Scientist: The target is a Mop domain-containing protein.

Target sequence: MVMSDRPVHPYRIGEAASMLGVSADTMRRWVDAGRLPAMRDEHGHRIIAGAELAAFARELARPENGEVEGRSSARNRFPGIVTAVVLGDVAAQVEIQAGPFRVVSLISRDSAEELGLVPGAPATAVIKSTNVVVERR

Starting minibinder: SILMVKKIKGPKVEQELTLDENGVISFTLKAPGYIGVVMDLEKVKDKEKLFEELAAMFERLAEEINNQ

Predicted complex (target, then binder):
């Protein structure tokens, strides 16, 4: 077995902040307060192990009572507001702003009309788990 | 097998739209802060028309993203 003194999937403070959708200052405060363990790499830069960041992310996402759907970042649901609709004869492109994400949905024209999708309308993008594509970079 | 492909690669966006031999549309969108989703297209019968419309929408979207 090969021993390594570096964590698997290390993240710098700024990278970790971006992954969780918070400011670098917020992430730094969490690390300074000891809410999130960090270490230093061989060059003195603070890094956070990917496993620790993942565990912390789950803690942040937990609903307070576990039964209030609207208070949690429910998986595969993206509540937002319609910002654009482009109608073709048979298709539609619908853009929904959900927090920091611009969700672009390609649906049938009939569906867009039935759902009353117009700019300014509230809408939730719901993605079936079988349609979630995972890419790694 | 892939029947139709539309790819767009620009400074701020990379998109790919495909139609395979089974009539399945696949869509990828790589741009900062964007999530691309394809859903509920099975009730559209004319897949070539569908693909052509989506491809035109892709070009428009790419221009908007590149001009941000």
């Amino acid at each position: 077995m090969v021993m390594s003194d570096r964590p698997v999937h290390p993240y710098r403070i700024g990278e970790a902040a971006s992954m969780l959708g918070v400011s670098a200052d917020t992430m730094r405060r969490w690390v300074d307060a000891g809410r999130l363990p960090a270490m230093r790499d061989e060059h003195g830069h603070r890094i956070i192990a990917g496993a620790e960041l993942a565990a912390f992310a789950r803690e942040l996402a937990r609903p307070e009572n576990g039964e209030v759907e609207g208070r949690s970042s429910a998986r595969n649901r993206f509540p937002g507001i319609v910002t654009a609709v482009v109608l073709g004869d048979v298709a539609a492109q619908v853009e929904i702003q959900a927090g920091p994400f611009r969700v672009v949905s390609l649906i049938s024209r009939d569906s867009a009309e039935e759902l009353g999708l117009v700019p300014g309308a509230p809408a939730t993008a719901v993605i079936k788990s079988t349609n979630v594509v995972v890419e790694r970079r | 097998s892939i029947l139709m492909v539309k790819k767009i690669k620009g400074p701020k966006v990379e998109q790919e739209l495909t139609l395979d031999e089974n009539g399945v549309i696949s869509f990828t969108l790589k741009a900062p802060g964007y999530i691309g989703v394809v859903m509920d297209l099975e009730k559209v019968k004319d897949k070539e028309k569908l693909f052509e419309e989506l491809a035109a929408m892709f070009e428009r979207l790419a221009e908007e993203i590149n001009n941000q």

All structures and outcomes here are computed, so effects on binding are presumably sensible estimates rather than measurements.

What does K30->N, in the binder's third strand, do?

Colleague: The modelled interface stays about the same. K30 only grazes the target's E135, and the shorter, neutral asparagine finds no lasting partner, so there seems little to lose. The starting sequence remains the best design so far.

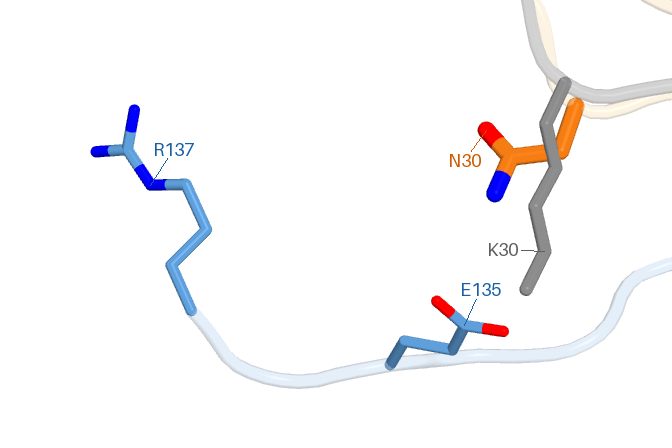
K30->N near target E135 and R137, with the old side chain gray, the new one orange and target residues blue. Only one of the repeated predictions is pictured each time, with dashes for its possible hydrogen bonds; the text counts only contacts that most of the models share.

Scientist: What about E53->V, in the binder's helix?

Colleague: The modelled interface deteriorates, so E53 stays. The glutamate lies against target G88, D89 and V90 and hydrogen-bonds to the backbone of D89, V90 and A91. Valine removes a negative charge near D89, but its side chain cannot make those bonds. That probably explains the loss, though this variant has no reliable placement on the target.

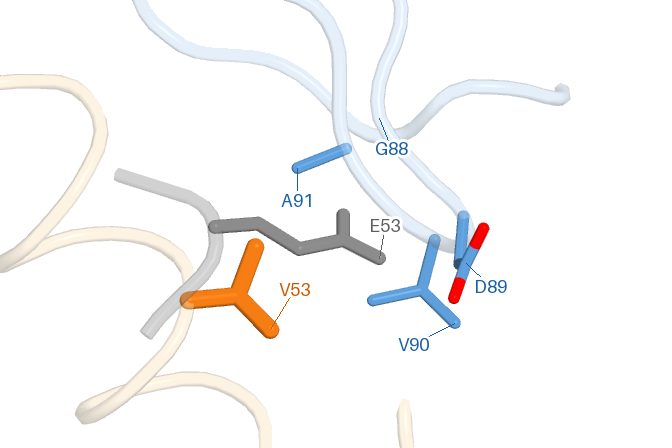
E53->V with target G88, D89, V90 and A91.

Scientist: And R60->I, further along the helix?

Colleague: The modelled interface deteriorates sharply, and R60 is kept. The arginine only brushes the target's V86, and the variant's pose is uncertain, so the contacts don't explain such a large effect.

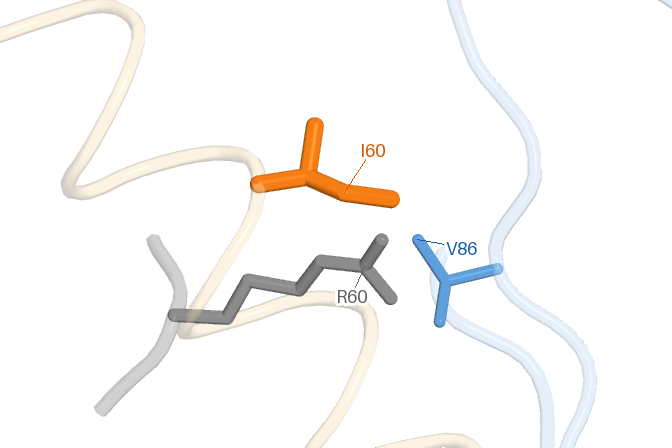
R60->I near target V86, with the variant overlaid on the earlier design's pose.

Scientist: How does L29->K fare, in the third strand?

Colleague: It makes the modelled interface deteriorate. L29 rests against the target's V104, whereas the lysine variant cannot be placed with confidence. A charge is probably unwelcome beside that nonpolar side chain, and the leucine stays.

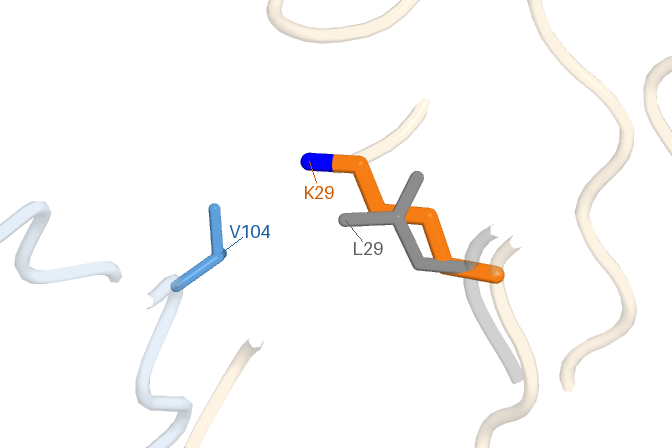
L29->K near target V104, with the variant overlaid on the earlier design's pose.

Scientist: Back in the helix, what happens with E53->I?

Colleague: There is a large deterioration in the modelled interface, so E53 stays again. As with valine, no dependable pose emerges. A bigger hydrophobic group apparently cannot replace glutamate's hydrogen bonds to the target backbone from D89 to A91.

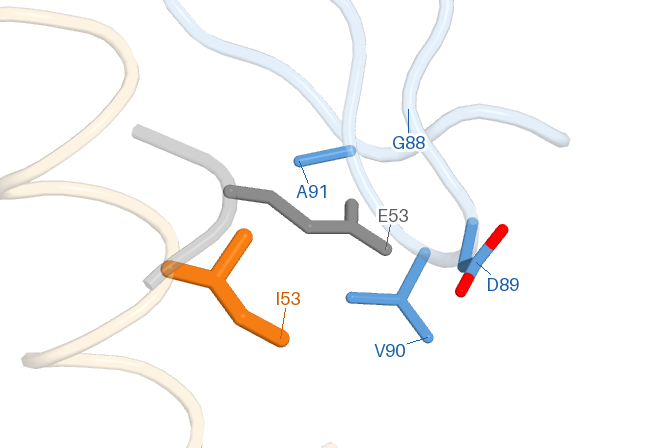
E53->I with target G88, D89, V90 and A91.

Scientist: What does M57->F do, one turn along?

Colleague: It leaves the modelled interface essentially unchanged. Phenylalanine covers the same target residues as methionine: V86, A91, A92 and Q93. Elsewhere, binder F27 loses touch with target V104, and binder L54 with target A91. The patch seems to accept a ring without rewarding it, so M57 is retained.

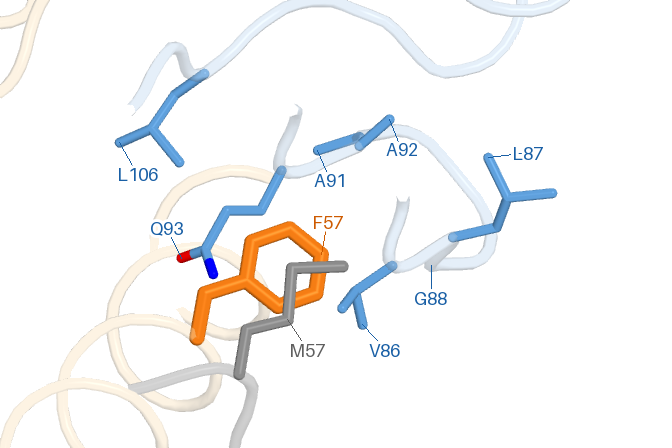
M57->F with target residues including V86, A91, A92 and Q93.

Scientist: And Q68->M, at the binder's C-terminus?

Colleague: The modelled interface holds level. Either side chain merely skims the target's R102, suggesting a peripheral position. Binder L50 gains contact with target A91 to no clear benefit, and the substitution is not carried forward.

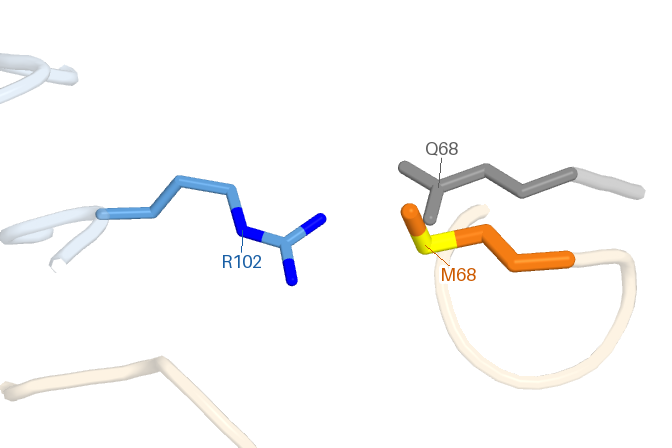
Q68->M beside target R102.

Scientist: What about M39->S, in the loop after the fourth strand?

Colleague: The modelled interface improves greatly, making this the best design so far. Serine keeps the backbone hydrogen bond to target L106 and gives up methionine's packing against target I107. Meanwhile, binder L41 reaches target S108, and binder L50 meets target A91. A small, polar side chain may let the loop and its neighbours settle more comfortably.

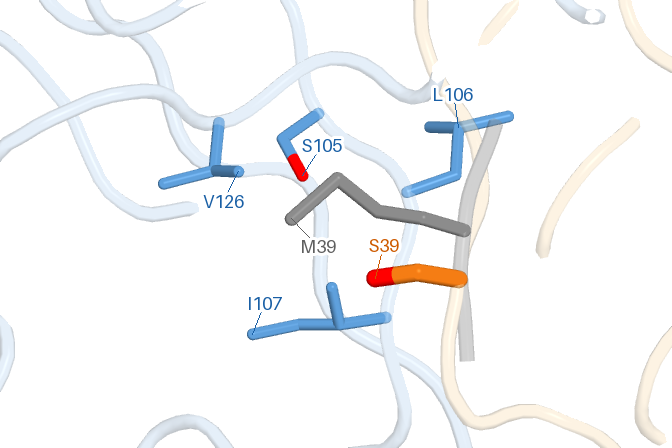
M39->S with target S105, L106, I107 and V126.

Scientist: With S39 in place, how does V44->W do in the same loop?

Colleague: The modelled interface deteriorates, and V44 stays. Valine touches target V90, while tryptophan touches both V90 and S108. However, binder Y34 loses its hydrogen bond to target R102, and target V104 loses both its backbone bond to binder I35 and its packing with binder F27. The bulky ring may gain local contact by disturbing the strand pairing.

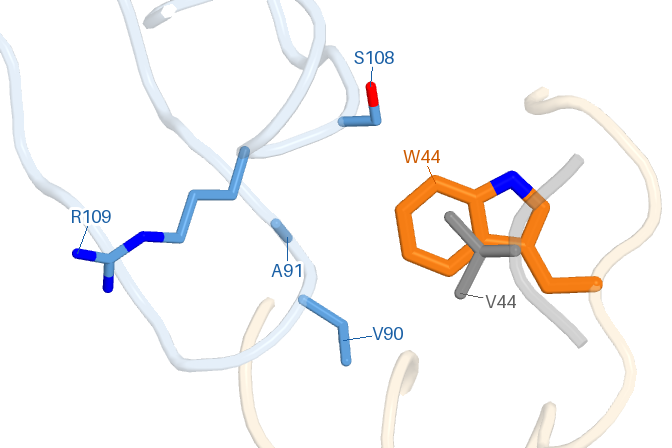
V44->W with target V90, A91, S108 and R109.

Scientist: And F27->W, in the third strand?

Colleague: There is no real change in the modelled interface. Both rings sit against target V104 and L106, although binder L29 loses its contact with V104. The larger ring appears to add nothing on this hydrophobic surface, so F27 remains.

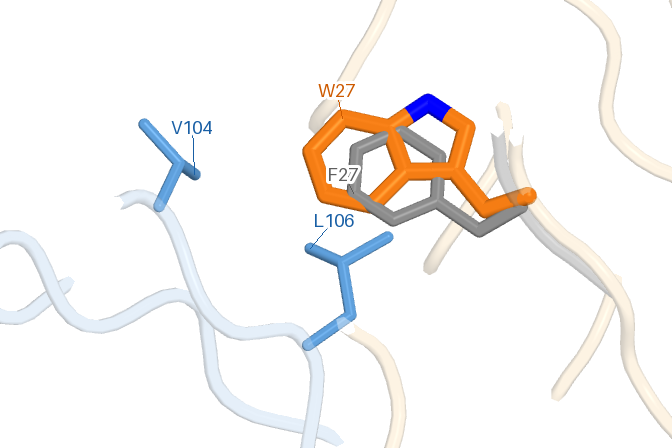
F27->W with target V104 and L106.

Scientist: What comes of L50->A, early in the helix?

Colleague: The modelled interface improves, and A50 joins S39 in the best design so far. Leucine presses against target V90 and A91, which alanine hardly reaches, and binder M57 also loses contact with A91. Lost contacts alone don't explain a gain, but less bulk might help the helix seat itself.

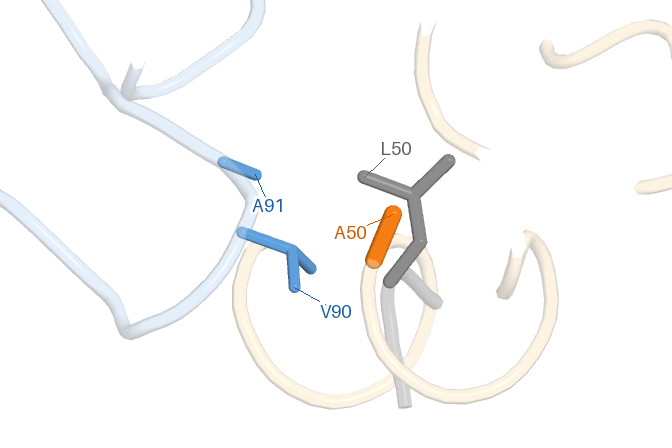
L50->A beside target V90 and A91.

Scientist: On that background, what does K30->H do in the third strand?

Colleague: The modelled interface is much as before, so K30 stays. In this design the lysine forms a salt bridge with target E135, which histidine only brushes. Binder F58 also loses contact with target L106. The salt bridge looks dispensable, in keeping with the earlier tolerance of asparagine.

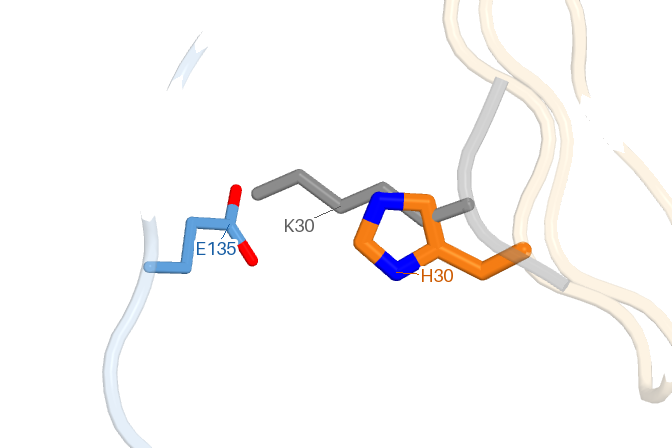
K30->H beside target E135.

Scientist: How about S39->V, back in the loop?

Colleague: With that substitution the modelled interface deteriorates, and S39 is kept. Serine's backbone hydrogen bond to target L106 gives way to a glancing contact, and binder V38 no longer rests against L106. Branching near the backbone may hinder the pairing. Both methionine and valine fare worse than serine, which suggests a preference for something small and polar.

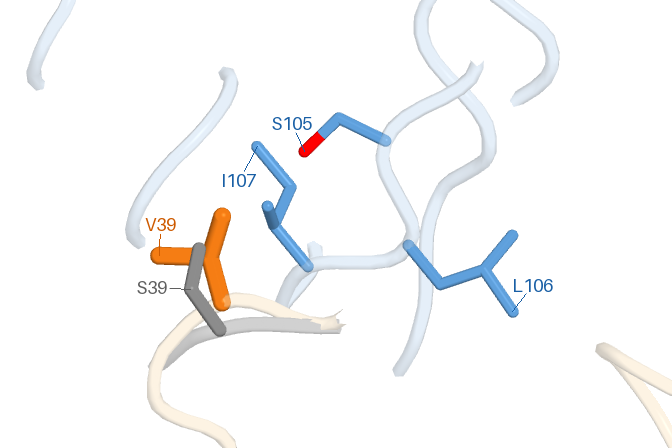
S39->V with target S105, L106 and I107.

Scientist: What happens with F58->I, in the helix?

Colleague: It brings a large improvement in the modelled interface, and I58 becomes part of the best design so far. Both side chains lie against target L106, and binder F27 loses contact with target V104, so the contacts don't account for the gain. Perhaps a smaller aliphatic group fits better than a ring between the helix and the target strand.

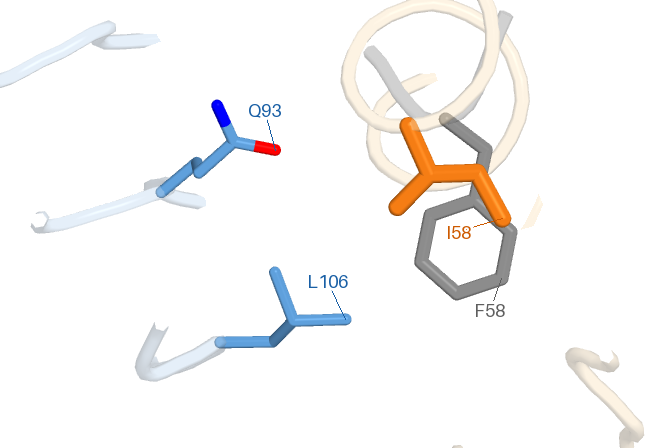
F58->I with target Q93 and L106.

Scientist: And next door, M57->I?

Colleague: The modelled interface deteriorates, so M57 stays. Methionine here spans target V86, L87, A92 and Q93, while isoleucine keeps only V86 and Q93. Since phenylalanine is tolerated in the starting design, reach probably matters more than hydrophobicity alone.

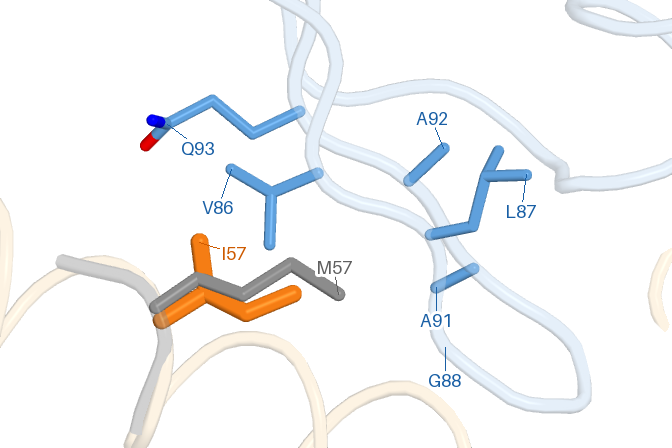
M57->I with target residues including V86, L87, A92 and Q93.

Scientist: What does I58->Y do in the helix?

Colleague: The modelled interface deteriorates severely, and I58 is retained. Tyrosine gives up the packing against target L106 and only grazes target Q93. Binder V37 loses contact with target S105, and a new hydrogen bond from binder D40 to target S111 does not compensate. Both aromatic residues trail isoleucine, plausibly because of their bulk, and tyrosine's hydroxyl may also be hard to bury.

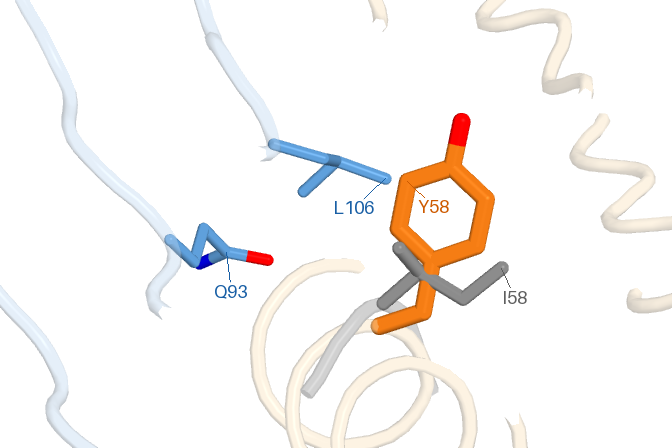
I58->Y with target Q93 and L106.

Scientist: Which design is best overall?

Colleague: The one carrying M39->S + L50->A + F58->I. Its modelled interface is greatly improved over the start and is predicted with confidence.

Its sequence: SILMVKKIKGPKVEQELTLDENGVISFTLKAPGYIGVVSDLEKVKDKEKAFEELAAMIERLAEEINNQ

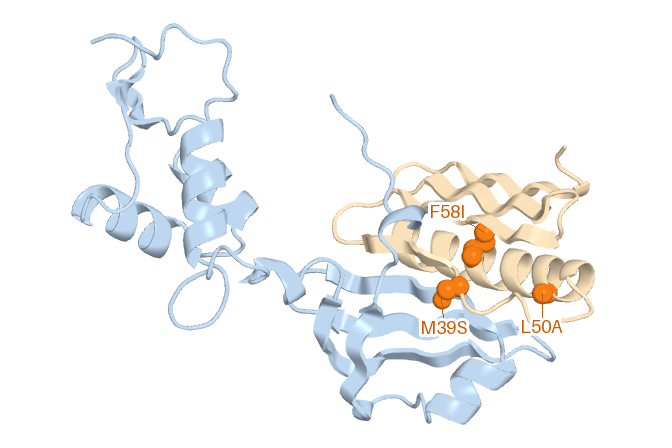
The final complex, with the target pale blue, the binder pale orange and side chains that differ from the start as orange spheres.

Scientist: So what does this target want from a binder?

Colleague: The predictions favor backbone pairing with the target's R102, V104 and L106, supplied by binder G33, I35, V37 and S39, with binder Y34 adding a hydrogen bond to R102. Position 39 does best with small, polar serine. Nonpolar side chains cover the same target strand: binder L29 and L61 against V104, and binder F27, L54 and the aliphatic I58 against L106.

Along the target's stretch from V86 to Q93, they favor a binder helix with a small residue at 50, glutamate at 53 to bond with the target backbone, and a long hydrophobic side chain at 57. They also favor keeping binder R60, for unclear reasons, while binder positions 27, 30 and 68 tolerate the substitutions tried.

In the binder, the predictions argue against lysine at 29, methionine or valine at 39, tryptophan at 44, branched hydrophobic residues at 53, isoleucine at 57 or 60, and aromatic rings at 58.